The target was the CRISPR-associated endoribonuclease Cas2 from Tepidimonas charontis.

Target sequence: MALNEKHMWLIAYDITDPRRLVRIHRYAKTVAIPVQYSLYACYETARGILGIRDALADMINDREDDVRIYQLPQRLRVARFGSRSLPKGLLVAEGVMPLANTL

Starting antibody Fv, numbered sequentially along each chain: VH: QVQLQESGPGLVKPSETLSLTCTVSGGSIDDGSGKWGWIRQPPGKGLEWIGSILPNGTANYNPSLKSRVTISVDTSKNQFSLKMNSMTAADTAVYYCARQDTYVDSITGRIGSGYFAYWGQGTLVTVSS VL: QSALTQPPSVSGAPGQRVAISCTGSSAFIKTLNSVHWYQQLPRTAPKLLIYGDSKRASGVPDRFSGSQSGTSASLVITGLQPEDEADYFCQSKDSSLSAIVFGTGTKVTVL

Computed backbone of the complex, before any changes:
Amino acid sequence: MALNEKHMWLIAYDITDPRRLVRIHRYAKTVAIPVQYSLYACYETARGILGIRDALADMINDREDDVRIYQLPQRLRVARFGSRSLPKGLLVAEGVMPLANTL
Amino acid sequence: QVQLQESGPGLVKPSETLSLTCTVSGGSIDDGSGKWGWIRQPPGKGLEWIGSILPNGTANYNPSLKSRVTISVDTSKNQFSLKMNSMTAADTAVYYCARQDTYVDSITGRIGSGYFAYWGQGTLVTVSS
Amino acid sequence: QSALTQPPSVSGAPGQRVAISCTGSSAFIKTLNSVHWYQQLPRTAPKLLIYGDSKRASGVPDRFSGSQSGTSASLVITGLQPEDEADYFCQSKDSSLSAIVFGTGTKVTVL
Repeated sequence: MALNEKHMWLIAYDITDPRRLVRIHRYAKTVAIPVQYSLYACYETARGILGIRDALADMINDREDDVRIYQLPQRLRVARFGSRSLPKGLLVAEGVMPLANTL
Repeated sequence: QVQLQESGPGLVKPSETLSLTCTVSGGSIDDGSGKWGWIRQPPGKGLEWIGSILPNGTANYNPSLKSRVTISVDTSKNQFSLKMNSMTAADTAVYYCARQDTYVDSITGRIGSGYFAYWGQGTLVTVSS
Repeated sequence: QSALTQPPSVSGAPGQRVAISCTGSSAFIKTLNSVHWYQQLPRTAPKLLIYGDSKRASGVPDRFSGSQSGTSASLVITGLQPEDEADYFCQSKDSSLSAIVFGTGTKVTVL
């Protein structure tokens, strides 16, 4: 993986303490785009996402909380049910497309 | 591999500002491997974390010291620095720089509290008139 | 008012087992974060021994082991050697302050 190449990352967390959750929520909004509650996406280099990881590590209790970071594939297929649109600012320019009726 | 070396004055007068620099070699300060920290140890006493900084300039500090401490990073020189204002005799200590690595559990993938795998040799700073 | 308390000293004869406790204050943390351990020989920088509660750092002998339960962690040295005479510090994090915290330190004496 080229260190300067950007990728789409998904950040998911389950924070047991309300005060930590508020702080982590506030941080996540500065570095990523909300997808749904406690689920964020960002477009970052490998170096950039490691910085986000380390900032999250400072804020969690590693015995009580769960934080996961996934690199999404270059071409992401999405299926959506319900009336809500995709969040504003979600990057769909590269590789984000509807799940087709055929694979 | 990664090596850290503290530099700066060994003697500081009361009320003046301590300025220390840590030079990193054998690796890049901004390679994403972790945070960069300062820790001190008064003679014959325990370890006290001062603060840590990410290569992007974001720092966090020990709350008891936060009002008089600034940590900065210069990625072009592969260095990070400590400034501590209003020094007193109680601040006499060996000052260490260190790399703070993030603990990641290899089985569960959980992100944990940071630890210090690489330390400088330390520099004694004496606060005396 | 340290959040991590260790016994000031422990001692043992060569070949024996010693244990060093590291106890978090319930007033500041509900559950102790992952605990790391350092050895400090006289006039030297601390050296990482154990990280993530129980993982040995590179080059650390099997006779060093760590564990954690609740608000307490333990470093155990079996087969105690004269070169193990040193100060030992635990380290964790206070999540409410996002602050690194070191234990009060334990001097291990080899008799």

All structures and binding effects described here came from computation, not experiment.

Given heavy D30Y/light K93Q, the first candidate was expected to surpass the starting design in binding the target. Heavy D30, in CDR-H1, had hydrogen-bonded to target R47 through its backbone, whereas tyrosine both hydrogen-bonded to that arginine and lay against it. In CDR-L3, light K93 had bonded to the backbone of target A57 and I60. Glutamine bonded to the backbone of A57 and D58 instead, still resting against D58. A neutral amide plausibly suited these backbone groups at the end of a helix, though the gain could have come from either change. Both were carried forward in the running best.

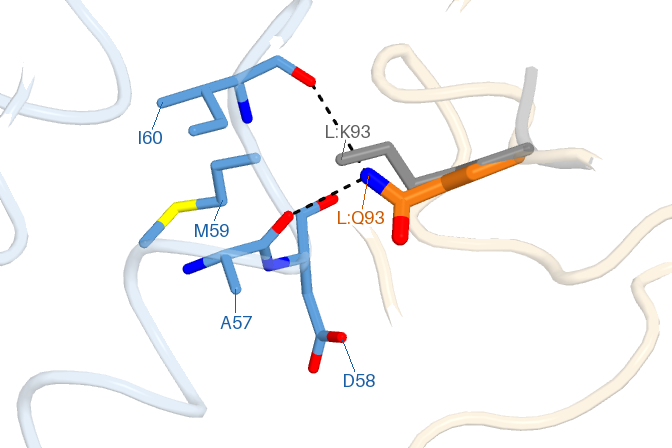
Light K93Q near target A57, D58, M59 and I60, with the old side chain gray, the new one orange and target residues blue. In every panel, a dashed line is a polar contact in that particular model; some don't hold up in repeat predictions, and the text doesn't count them.

With heavy K35A/light S98Q, predicted affinity for the target fell sharply. Heavy K35 had formed a salt bridge with target D58, while light S98 had touched D58 and hydrogen-bonded to its backbone and to target R23. The candidate could not be placed reliably on the target, so its new contacts were unknown. Alanine could not supply the lost charge, and glutamine may have been too long for the serine's place. The running best stood.

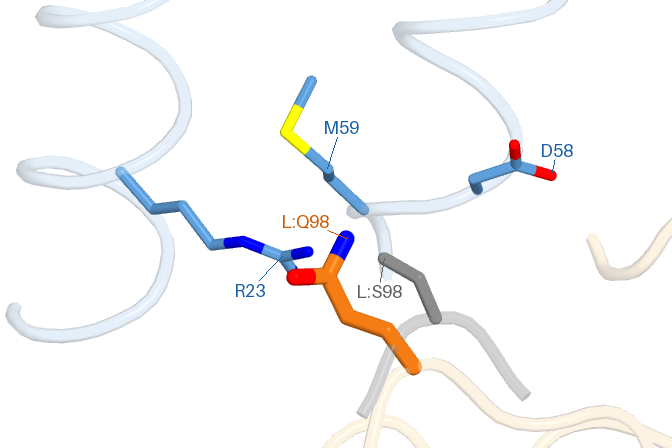
Light S98Q laid onto the earlier design's pose, beside target R23, D58 and M59.

For this binder, heavy T102S/T108S hindered predicted binding. Both positions lay in CDR-H3. Heavy T102 had hydrogen-bonded to target D54 and leaned against R53, and serine kept only the hydrogen bond. Heavy T108 had grazed target R68, to which S108 made a backbone hydrogen bond. Serine is threonine without its methyl group, so lost packing against R53 was a reasonable suspect. Neither change was kept.

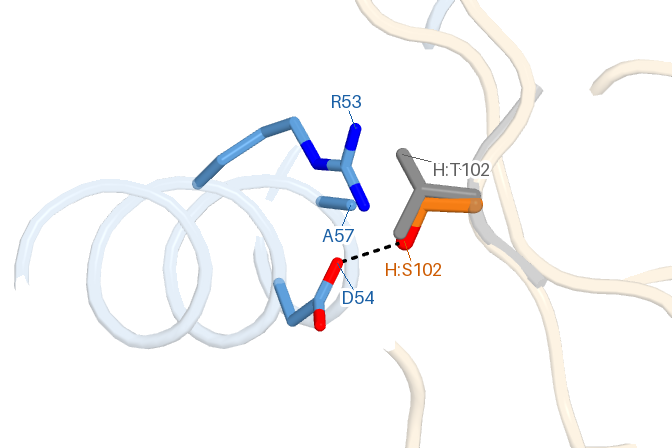
Heavy T102S beside target R53, D54 and A57.

Heavy Y103N/light L32R seemed to help binding in the model. Heavy Y103 had only brushed target D62, and asparagine held no steady contact. In CDR-L1, the backbone hydrogen bond from light 32 moved from target R63 to N61, and the new arginine sat near the like charge of R63. Light T31 lost its hold on target E64, and light D53 lost its salt bridge with R63.

Those local effects hardly explained an improvement. The benefit may have come from elsewhere, as heavy D31 gained a salt bridge with target R47, heavy K35 settled against D58, and heavy V104 met R53. Both changes entered the running best.

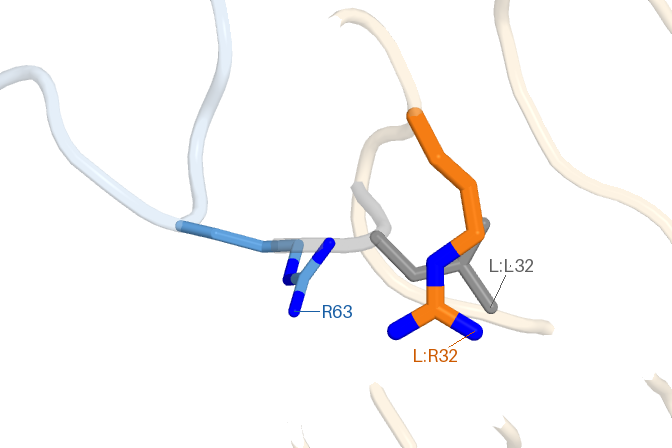
Light L32R beside target R63.

Given heavy Y30F/Q100Y, the candidate was expected to fall far short of the running best in binding the target. Phenylalanine, which lacks tyrosine's hydroxyl, still lay against target R47 but hydrogen-bonded to it only through the backbone. Heavy 100 made just glancing contact with target D58, whether glutamine or tyrosine. Elsewhere, heavy D31 lost its salt bridge with R47, and heavy S33 and T102 came away from target L50 and R53. This suggested a loosened grip along the helix that a new salt bridge between heavy R110 and target D66 did not offset. The pair was dropped.

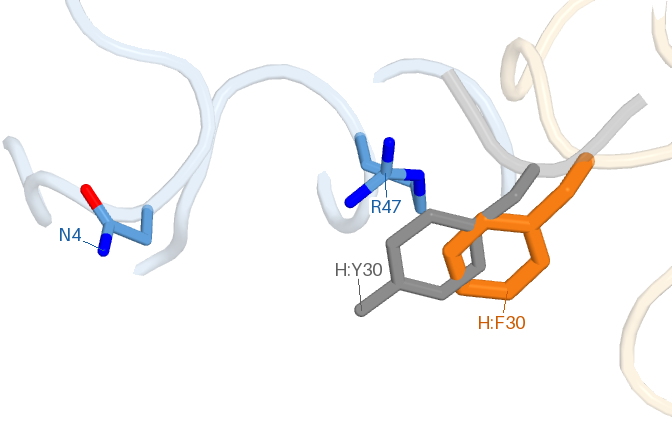
Heavy Y30F beside target N4 and R47.

With heavy S113D/light R32I, predicted affinity stayed about the same. Heavy S113, in CDR-H3, had hydrogen-bonded to target D62 through both backbone and side chain. Aspartate kept the backbone bond and pressed against D62, bringing negative charges together. Meanwhile, light I32 removed the positive charge near target R63 and returned its backbone bond to that residue, and light T31 regained bonds to N61 and E64. Introducing one repulsion while relieving another may have balanced out, although other contacts shifted too. The running best was retained.

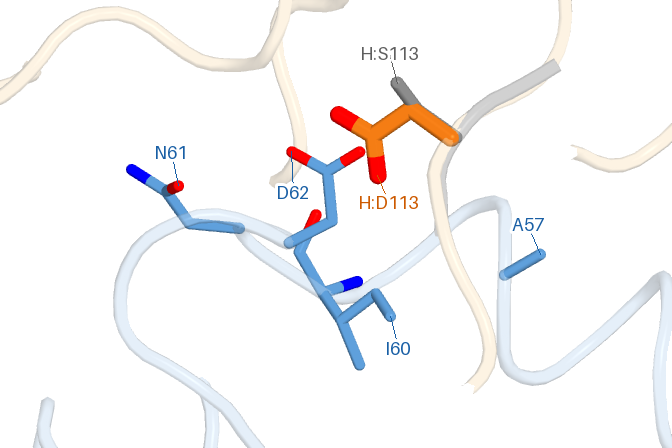
Heavy S113D beside target A57, I60, N61 and D62.

For this binder, heavy T102S/light I29R greatly hindered predicted binding. As before, serine at heavy 102 preserved the hydrogen bond to target D54 but gave up contact with R53. Light I29, in CDR-L1, had made a backbone hydrogen bond to target R63, whereas arginine found no steady partner. Heavy T108 also lost its backbone bond to target R68. Putting a long, charged side chain in place of a hydrophobic one may have disturbed the light-chain loop. Both changes were discarded, and the recurring loss at R53 strengthened the case for threonine without isolating its contribution.

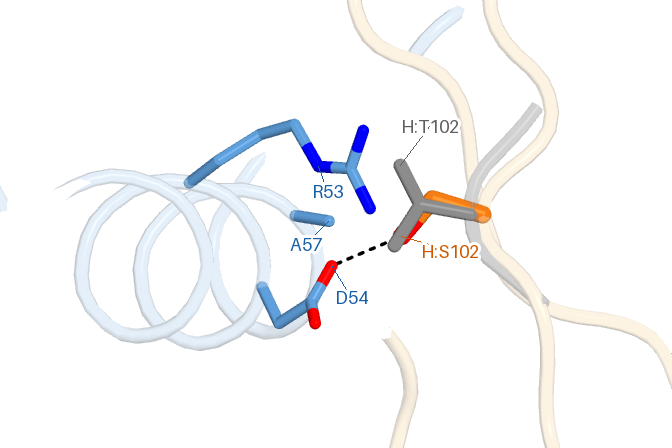
Heavy T102S with target R53, D54 and A57.

Heavy S33R/I111Y seemed to hurt modelled binding badly. Heavy S33 had rested against target L50. Heavy I111, in CDR-H3, had nestled among target R53, A57, V67 and I69, between a helix and a strand, while pairing its backbone with that of V67. No dependable bound structure emerged for the candidate. Tyrosine may have been too large for that mostly nonpolar hollow, or arginine unwelcome near L50 and the positive charges on its helix. Neither was carried forward.

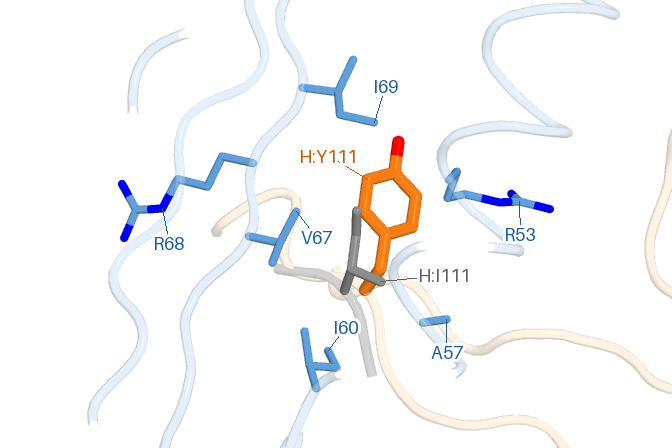
Heavy I111Y among target R53, A57, I60, V67, R68 and I69.

Given heavy R110V/light S34D, the candidate was expected to bind the target much more weakly than the running best. Heavy R110 had reached from CDR-H3 to the backbone of target D62 and D65 and lain along D66. Light S34, in CDR-L1, had hydrogen-bonded to D62 through backbone and side chain. The model could not settle on a bound arrangement, leaving only chemical inference. Valine removed a positive hydrogen-bond donor from an acidic loop, and aspartate added negative charge beside it. The running best was unchanged.

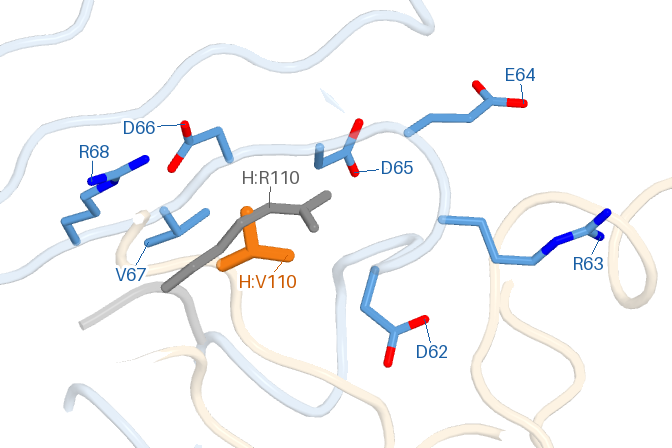
Heavy R110V laid onto the earlier design's pose, beside the target stretch from D62 to R68.

With light N33W/Q93I, predicted affinity dropped steeply. Light N33, in CDR-L1, had bonded to the backbone of target I60 and D62 while fitting against N61 and D62. Light Q93 had similarly engaged the backbone of target A57 and D58. The candidate's placement was too uncertain to show replacement contacts. Both changes exchanged an amide for a largely hydrophobic side chain, which probably left target backbone groups without partners, and tryptophan added considerable bulk. Both amides stayed in the running best.

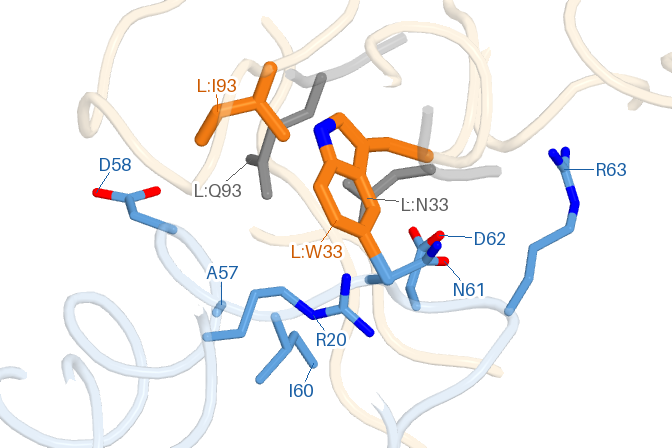
Light N33W/Q93I near target R20, A57, D58 and I60 through R63.

For this binder, light Q93K/S98G strongly hindered predicted binding. The restored lysine bonded to the backbone of target A57, D58 and I60 but lacked glutamine's packing against D58. Glycine at light 98 lost the serine's hydrogen bonds to target R23 and the D58 backbone, with nothing steady in their place. Light N33 and S95 also lost bonds to target I60 and R23, respectively. The serine hydroxyl may have helped anchor CDR-L3, but the lysine could have shared the blame. The pair was set aside.

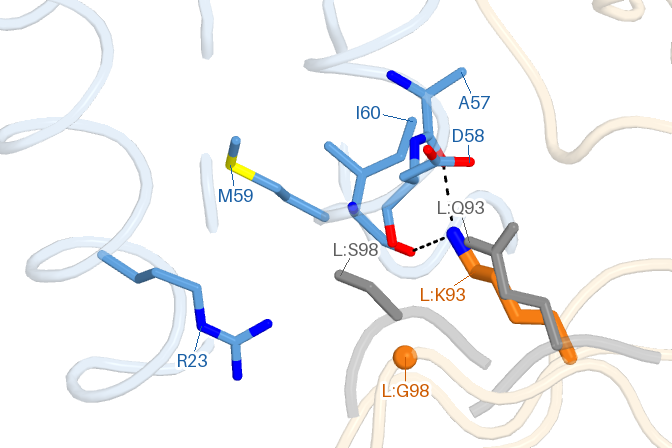
Light Q93K/S98G beside target R23, A57, D58, M59 and I60.

Heavy S113A/light S95T seemed to hurt binding severely in the model. Heavy S113 had hydrogen-bonded to target D62, and light S95, in CDR-L3, had sat against target N61 with a backbone bond to R23. These modest substitutions left no trustworthy bound structure. Alanine removed a hydroxyl, yet the earlier candidate with aspartate there had held level, so that hydroxyl could not be called essential. The extra methyl of threonine may instead have crowded light 95. Neither change was adopted.

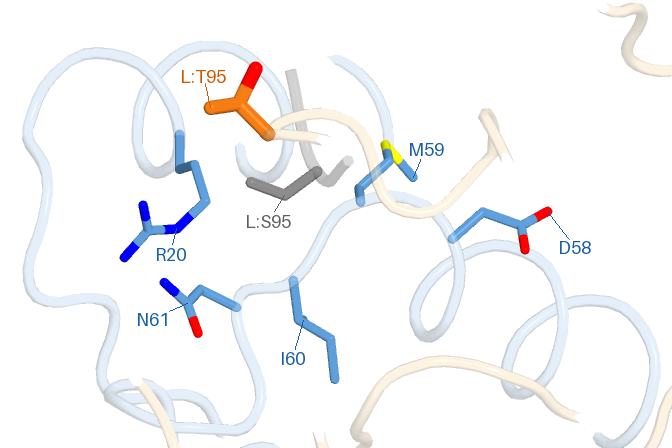
Light S95T laid onto the earlier design's pose, beside target R20 and D58 through N61.

Given heavy Y30D/light T31N, the candidate was expected to surpass the running best in binding the target. Returning heavy 30 to aspartate traded the tyrosine's contacts with target R47 for a backbone hydrogen bond and a salt bridge, while heavy D31 lost its own bridge to R47. Light 31 only skimmed target N61 before and after. Elsewhere, heavy K35 gained contact with target D54, and light Q93 bonded to the I60 backbone.

The original aspartate had shown no such salt bridge, so its value may have depended on the intervening changes. Since candidates had improved with both D30Y and Y30D, each accompanied by another change, neither residue was established as superior. Both new changes were carried forward.

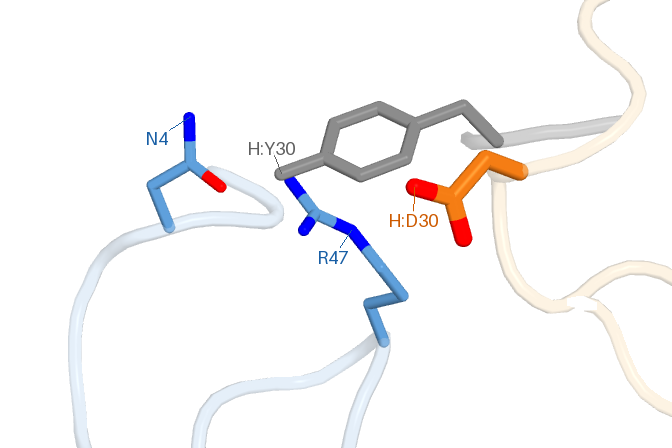
Heavy Y30D beside target N4 and R47.

With heavy S33V/light S95N, predicted affinity decreased greatly. Heavy 33 remained marginal, grazing target R53 as serine and L50 as valine. Light N95 spread against target R20, I60 and N61 but lost the backbone hydrogen bond to R23. Light S98 also drew away from target D58, and heavy N60 lost its hydrogen bond to that residue. Although light N33 and D53 gained contacts with target R63, the larger residue at light 95 may have unsettled the network around D58. Neither change was kept.

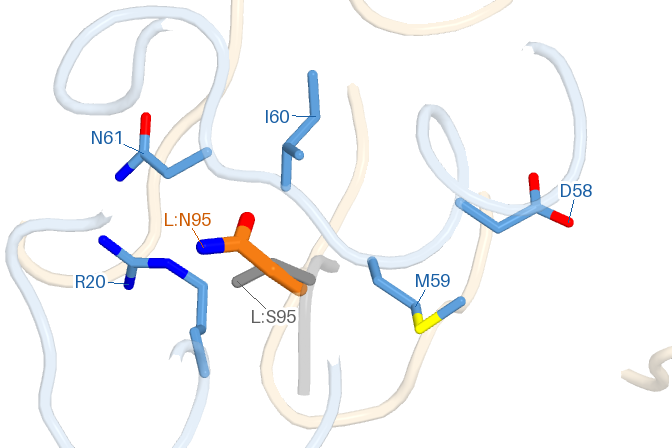
Light S95N beside target R20, D58, M59, I60 and N61.

The best design overall came from the heavy Y30D/light T31N candidate and differed from the start by heavy Y103N and light T31N/L32R/K93Q. It was predicted to bind far better than the starting design, with moderate confidence in the modelled interface.

Final sequence: VH: QVQLQESGPGLVKPSETLSLTCTVSGGSIDDGSGKWGWIRQPPGKGLEWIGSILPNGTANYNPSLKSRVTISVDTSKNQFSLKMNSMTAADTAVYYCARQDTNVDSITGRIGSGYFAYWGQGTLVTVSS VL: QSALTQPPSVSGAPGQRVAISCTGSSAFIKNRNSVHWYQQLPRTAPKLLIYGDSKRASGVPDRFSGSQSGTSASLVITGLQPEDEADYFCQSQDSSLSAIVFGTGTKVTVL

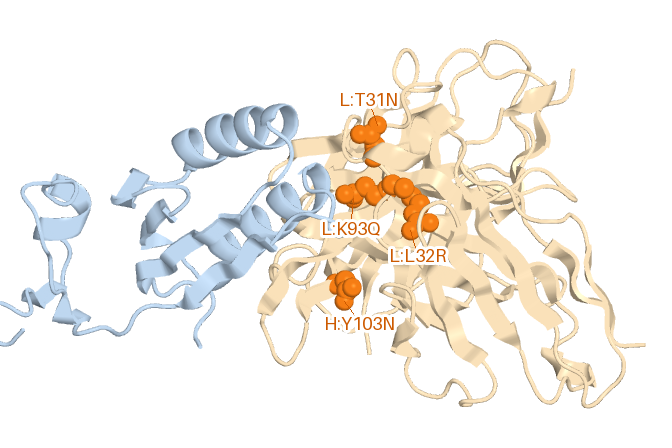
The whole final complex, with the target pale blue, the binder pale orange and side chains that differ from the start as orange spheres.

The predictions favored a binder that followed the target's helix from R47 to D58, the adjoining acidic loop and the strand beyond, although paired changes left individual preferences tentative. Along the helix, they favored aspartate or tyrosine at heavy 30 for target R47, threonine at heavy 102 for R53 and D54, and positively charged heavy K35 for D58. Aliphatic heavy I111 suited the hollow by target A57, V67 and I69. From target A57 to D65, the favored partners were hydrogen-bonding side chains: amides at light 33 and 93, serines at light 34 and heavy 113, and arginine at heavy 110. Small serines at light 95 and 98 suited the region by target R23.

The predictions argued against extra bulk at light 95, light 98 or heavy 111, hydrophobic replacements for the amides, and removal of the positive charges facing the target's aspartates. Like charges near target D62 or R63 were tolerated in some combinations, but candidates that stripped away the polar contacts around D58 and D62 were predicted to bind far worse.